The target is a thaumatin-like protein from rosid plants. Its site consists of β-strands rich in aromatic residues, together with the loops around them.

Target sequence: MQLDSISETTAPSYFDGAGRGRCQQYNYLDFFDIFLVDGFNVPMDFSPTSNGCTKGIRCTADINGQCPNQLRAQWGCNNPCTVFRTDQYCCNSGSCGPTDLSRLFKDRCPSAYSYLKDDPTSTFTCPGGTNYRVVFCL

Starting minibinder, 85 residues: QLIRVPEELEDGEELYVSLLRFKGRRYASARLYDADGGLLAERVFDEDGKEVDPSSFDEDSSAFFAEVRLRRTDPSKKRDDIEVV

The predicted pose of the binder on its target:
């Protein structure tokens, strides 16, 4: 699966020193990640393909085969937030940390979000307007 | 499988790309959300890359699991410090 283009900006300005422009053209970043907080069903690769941006994300471990019974689903492995719906797992109050259940995802895919506040190890950036490729089932 | 995404994302919008299983078949879903979490648009594609009508899917009969997210933000907002408390 291939993403051809992500949009640049909605209100670009290209002028510098004359009051506008250059900041908009140079200031936008794309943030991208693999997001397991809704669960896992198949291996994935999510990689940039332009702007000289080369660092992609891959999650290819056998999470389904090692899924705890309480998280098993027909087509994959649920994140504990989906199953238990508590603040601890879903971070509804905005204050949460990793749990034994979220670590099952994180240990197998260290660069993917395993819980909602997993930002430091899970989000990646490229310049705004970079193209990407998403591969499922690899 | 190839998904075409909208050319523009406004500040604070997030695009999710997910694999959806529905009635034994696989589909790719692209969902665009605004900064407040409201769904702005959804496009769904079959295994051949042909777009299908998202309204024909019942999320209760399928599962959205592992997803990738793409979001674009104003770099000044990045520096202006959305602190996670």
């Amino acid at each position: 699966m291939q993403l051809d283009s992500i949009s640049e900006t909605t209100a670009p300005s290209y002028f510098d020193g004359a009051g506008r422009g250059r900041c908009q053209q140079y200031n936008y970043l794309d943030f991208f990640d693999i997001f397991l907080v809704d669960g896992f069903n198949v291996p994935m690769d999510f990689s940039p393909t332009s702007n000289g941006c080369t660092k992609g994300i891959r999650c290819t471990a056998d999470i389904n085969g090692q899924c705890p019974n309480q998280l098993r689903a027909q087509w994959g492995c649920n994140n504990p937030c989906t199953v238990f719906r508590t603040d601890q797992y879903c971070c509804n109050s905005g204050s949460c940390g990793p749990t034994d259940l979220s670590r099952l995802f994180k240990d197998r895919c260290p660069s993917a979000y395993s819980y909602l506040k997993d930002d430091p190890t899970s989000t990646f950036t490229c310049p705004g307007g970079t193209n990407y490729r998403v591969v499922f089932c690899l | 499988q190839l998904i075409r995404v909208p050319e523009e994302l406004e500040d604070g919008e997030e695009l999710y790309v997910s694999l959806l299983r529905f009635k034994g078949r696989r589909y790719a879903s692209a969902r665009l959300y605004d900064a407040d979490g409201g769904l702005l648009a959804e496009r769904v594609f079959d295994e051949d890359g042909k777009e299908v009508d998202p309204s024909s899917f019942d999320e209760d009969s399928s599962a959205f699991f592992a997803e990738v997210r793409l979001r674009r933000t104003d770099p000044s907002k990045k520096r202006d410090d959305i602190e996670v408390v």

All structures and changes in binding here are computed predictions, and none is confirmed by measurement.

At the start, binder strand 5 (E67 to R72) pairs with the backbone of target F31, D33 and F35, while binder strand 2 rests on target V42 and F136. Each variant is built on the reference, meaning the best design so far. Substitutions are always in the binder.

Variant 1 is R4→E/E8→Y/L19→A. R4 grazes target D4, E8 has no lasting contact, and L19 lies against target V42 and F136. With these applied, predicted binding is roughly maintained, and the reference stays. In a shifted pose, E4 forms a salt bridge with target R133. A19 loses target V42 but keeps F136 and a backbone hydrogen bond to N41, so gains and losses may cancel.

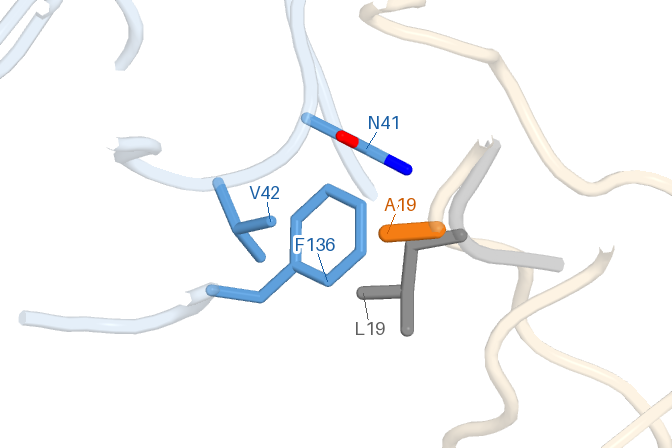
L19→A beside target N41, V42 and F136, with the old side chain gray, the new one orange and target residues blue. Only one of the repeated predictions is pictured each time, with dashes for its possible hydrogen bonds; the text goes by what most predictions agree on, which may be fewer bonds.

Variant 2 is E7→M/R79→L, in strands 1 and 6, where neither residue has a steady contact. When these enter the reference, predicted binding improves, and both carry forward. L79 only brushes target N131 and M7 stays free, but the pose shifts and binder R72 reaches target G129 and T130. The benefit may be indirect.

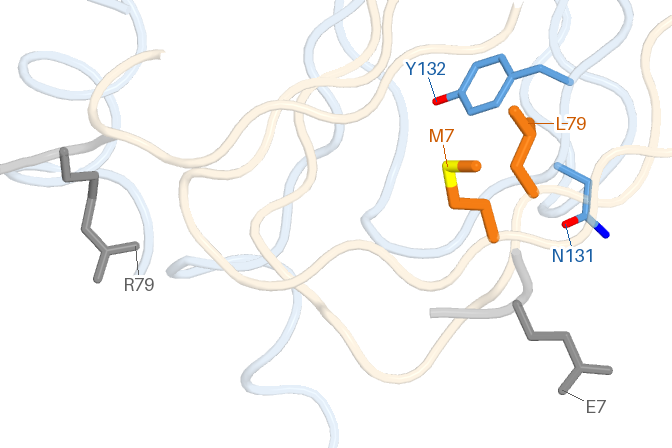
R79→L and E7→M with target N131 and Y132, the old binder overlaid on the new pose.

Variant 3 is V17→T/I82→F. V17 touches target F136, and I82 in strand 6 touches target V134. Under this pair, the interface is expected to become much weaker. The binder sits differently, with T17 at target G21 and V134 and F82 disengaged. Added polarity or bulk may spoil the fit to this hydrophobic patch.

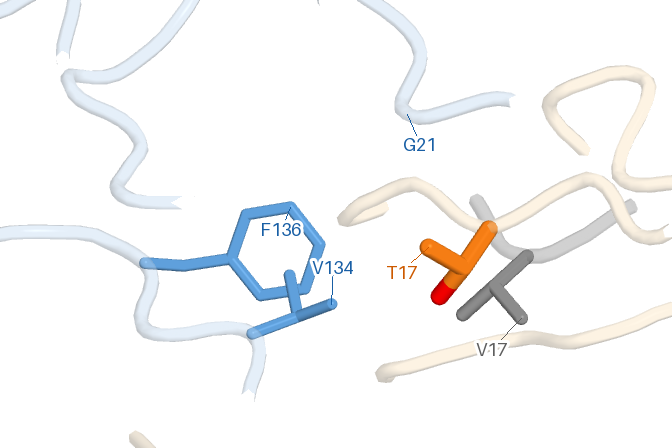
V17→T with target G21, V134 and F136, the old binder overlaid on the new pose.

Variant 4 is F65→L/V68→I. Loop residue F65 spans target G39, F40, N41, A73, W75 and G76, while V68 meets target F46 and V134. This variant's modelled binding is weaker than the reference's. I68 adds target I34, but L65 retains only N41 and W75, suggesting that leucine cannot cover the loops as a ring does.

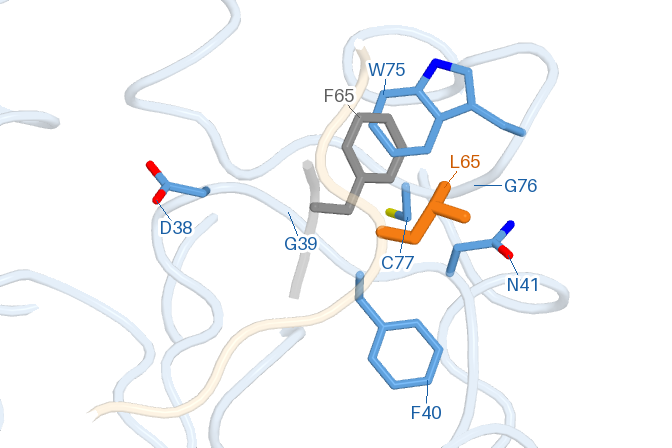
F65→L among target G39, F40, N41, W75 and G76.

Variant 5 is S18→K/R69→M. S18 skims target F136, while R69 lies on target F35 and holds D33 by backbone pairing and a salt bridge. With these applied, predicted binding is greatly reduced. The pose changes and neither new residue keeps a contact. Losing the charge pair is a plausible cause, though K18 may contribute.

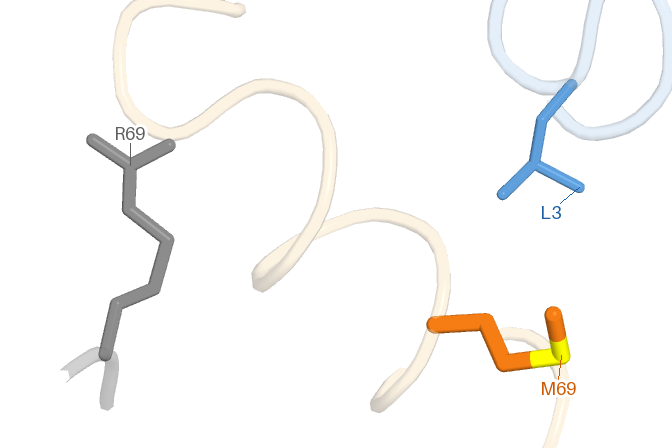
R69→M near target L3, the old binder overlaid on the new pose.

Variant 6 is L19→P/R72→E. The L19 backbone bonds to target N41, and R72 forms a salt bridge with target D30. When these are introduced, computed binding declines sharply. In a different pose, P19 loses that bond and E72 has no steady partner. Proline lacks an amide hydrogen and glutamate may repel target D30, so either could be responsible.

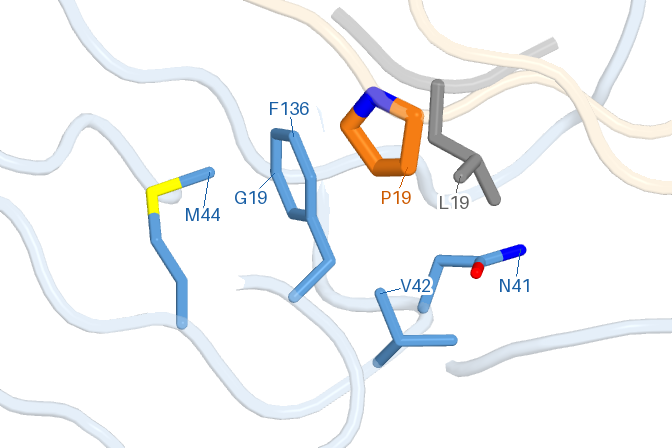
L19→P with target N41, V42 and F136, the old binder overlaid on the new pose.

Variant 7, L19→Q/R72→S, replaces the same partners of target N41 and D30. Under this pair, the interface is predicted to become stronger, giving a new reference. Q19 preserves leucine's contacts, and S72 hydrogen-bonds to target D30 and the L29 backbone. Binder K77 takes over the salt bridge, perhaps because serine leaves it room.

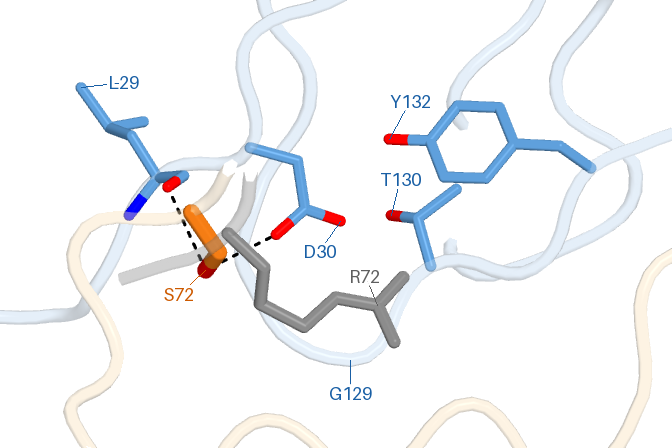
R72→S beside target L29, D30, G129, T130 and Y132.

Variant 8 is Q19→L/D74→R. Q19 contacts target N41, V42 and F136, and loop residue D74 leans on target Y28. Predicted binding for this variant is weaker than the reference's. Both positions keep their partners, but binder S72 loses its bond to target L29. The charge reversal may unsettle the loop, though it is not tested alone.

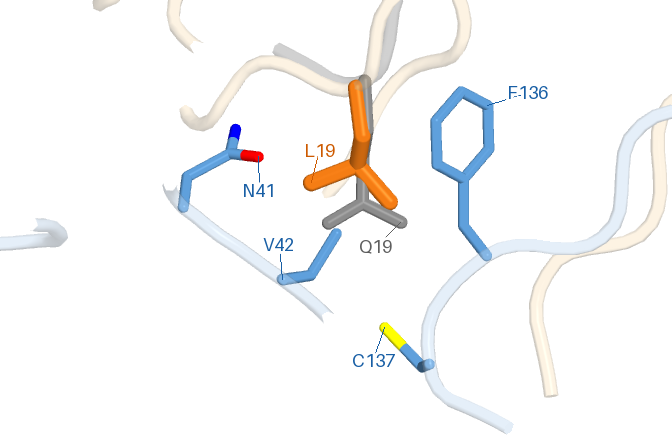
Q19→L beside target N41, V42, F136 and C137.

Variant 9 is S18→V/D74→F, at residues that graze target F136 and rest on target Y28, respectively. With these applied, predicted binding is greatly reduced. No reliable pose emerges, so contacts cannot explain the result.

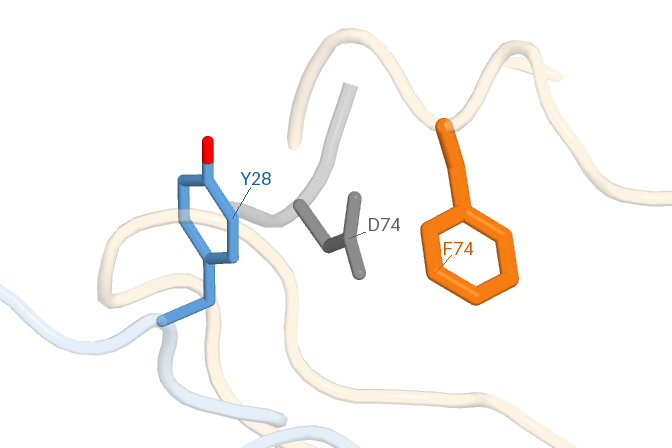
D74→F near target Y28, the variant overlaid on the earlier pose.

Variant 10 is R71→V/P75→D. R71 pairs with target F31 and lies against it, while loop residue P75 touches target Y28. When these enter the reference, modelled binding falls steeply. The binder moves and both positions disengage. The long arginine chain and rigid proline may each help seat this segment on the aromatic residues.

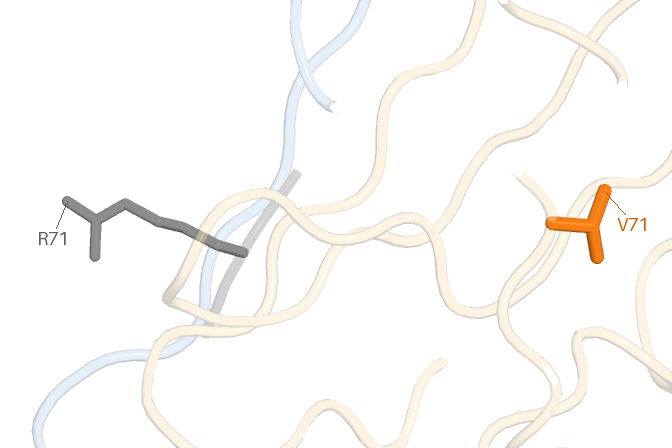
R71→V, the old binder overlaid on the new pose, with no target residue near enough to draw.

Variant 11 is V17→A/D74→V/D81→E. V17 meets target F136, D74 meets target Y28, and D81 brushes target N131. Under these, the interface is expected to become much weaker. E81 gains a salt bridge to target R133 and V74 adds target G128, but A17 scarcely reaches F136 and binder P75 leaves Y28. The lost packing may outweigh the gains.

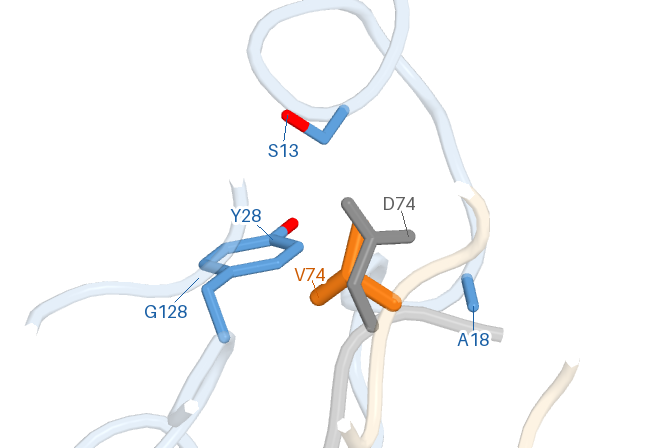
D74→V with target Y28 and G128, the old binder overlaid on the new pose.

Variant 12 is F64→Y/E83→P. Loop residue F64 skims target D38, while E83 pairs with the backbone of target Y132 and V134 and forms a salt bridge with R133. This variant's computed binding is far weaker than the reference's. Neither new residue holds a contact in the altered pose, plausibly because proline interrupts the pairing of strand 6.

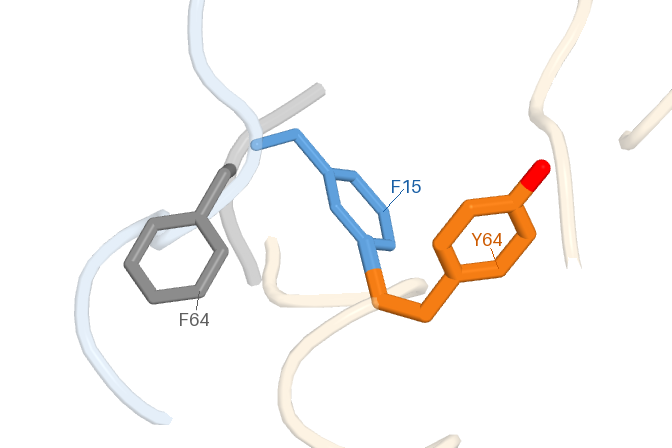
F64→Y near target F15, the old binder overlaid on the new pose.

Variant 13 is R21→Y/R69→W. R21 in strand 2 rests on target W75, and R69 engages target D33 and F35. With these applied, predicted binding is greatly reduced. The binder cannot be placed reliably, leaving the cause uncertain, but a large loss again accompanies removal of the charge at 69.

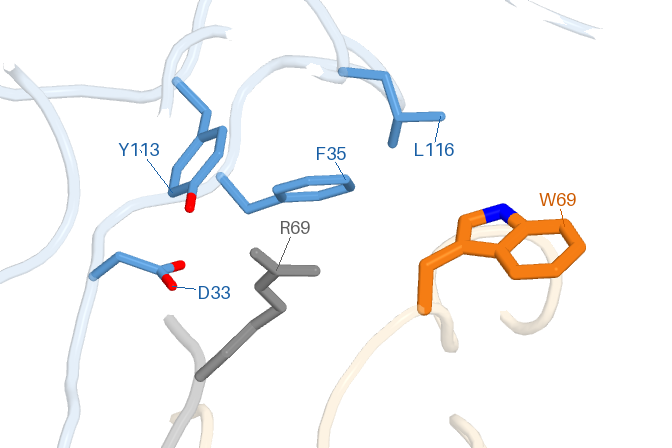
R69→W with target D33, F35, Y113 and L116, the variant overlaid on the earlier pose.

Variant 14 is A66→T/D80→L/E83→V. Loop residue A66 touches target M44 and bonds through its backbone to G39 and N41. D80 grazes target N131, and E83 runs along target Y132 to V134. When these are introduced, predicted binding improves, and all three carry forward. T66 adds hydrogen bonds to target N41 and V42, L80 covers target Y132, and V83 pairs with target V134 and F136. A hydroxyl suited to the loop and a more hydrophobic strand 6 may both help.

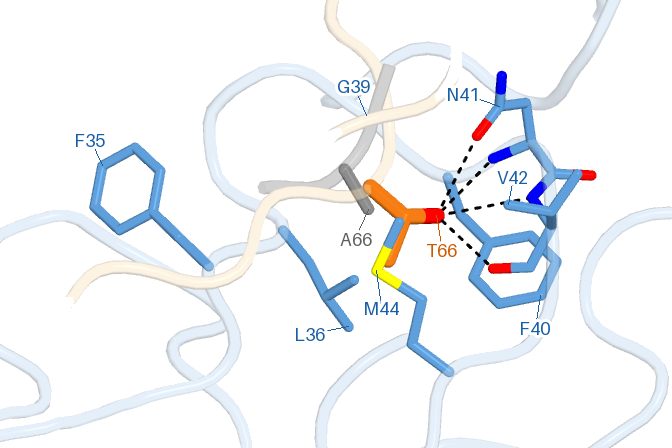
A66→T among target G39, F40, N41, V42 and M44.

Variant 15 is Q19→L/E67→S. Q19 now contacts target N41, V42, C137 and L138, while E67 pairs with target F35 close to the like-charged D38. Under this pair, the interface is predicted to become stronger, and the variant becomes the reference. L19 regains target F136, and S67 keeps the backbone pairing without the charge. Since Q19→L also appears in the weaker variant 8, relief of repulsion is an attractive explanation, though the backgrounds differ.

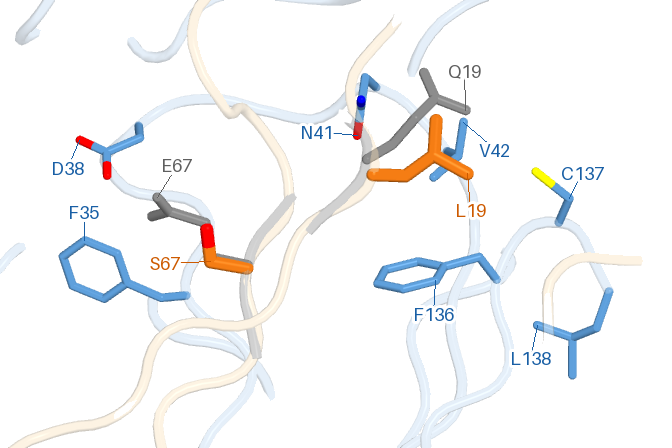
Q19→L and E67→S with target F35, D38, N41, V42 and F136.

Variant 16 is F65→R/L80→N. F65 covers target G39, F40 and N41, and L80 covers target Y132. Modelled binding for this variant is weaker than the reference's. R65 makes only glancing contacts and N80 no steady ones, which points to lost hydrophobic packing at either or both positions.

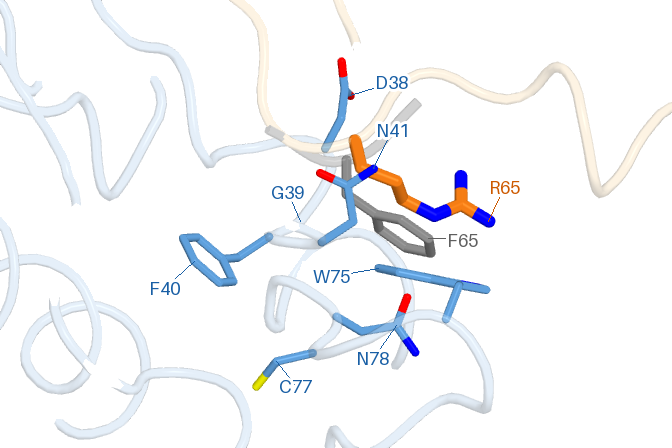
F65→R among target D38, G39, F40, N41 and W75.

The best design is variant 15, with a confidently modelled interface and predicted binding far better than the start. It carries E7→M/A66→T/E67→S/R72→S/R79→L/D80→L/E83→V, with leucine restored at 19.

Final sequence: QLIRVPMELEDGEELYVSLLRFKGRRYASARLYDADGGLLAERVFDEDGKEVDPSSFDEDSSAFFTSVRLRSTDPSKKLLDIVVV

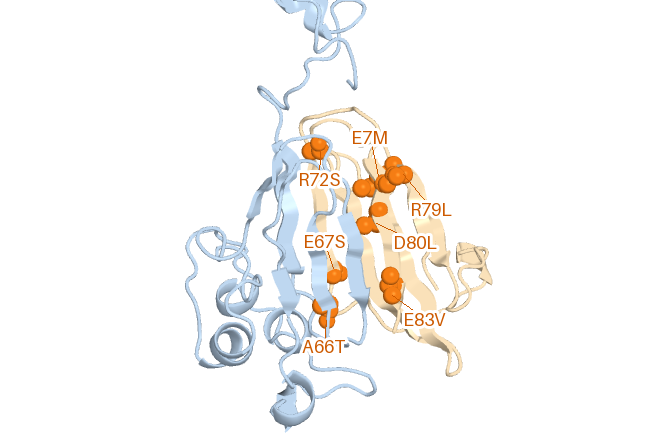
The final complex, with the target pale blue, the binder pale orange and side chains that differ from the start as orange spheres.

The predictions favor a binder that pairs with two target strands: strand 5 along target F31 to F35, and strand 6 along target Y132 to F136. Side-chain preferences are inferences, since no substitution is tested alone. Around strand 5, the favored binder has an aromatic F65 and a hydrogen-bonding T66 at the target's G39 to N41 loop, a small neutral residue at 67 near target D38, a positive R69 at target D33, R71 over target F31, and a small polar S72 at target D30. Hydrophobic residues suit binder positions 17, 80, 82 and 83, while 19 accepts leucine, glutamine or alanine depending on context.

The predictions disfavor proline at binder positions 19 and 83, acidic residues facing target D30 or D38, a smaller or more polar residue at 17, and extra bulk at 82. They also favor keeping binder D74 and P75 beside target Y28, since every variant that replaces either fares worse.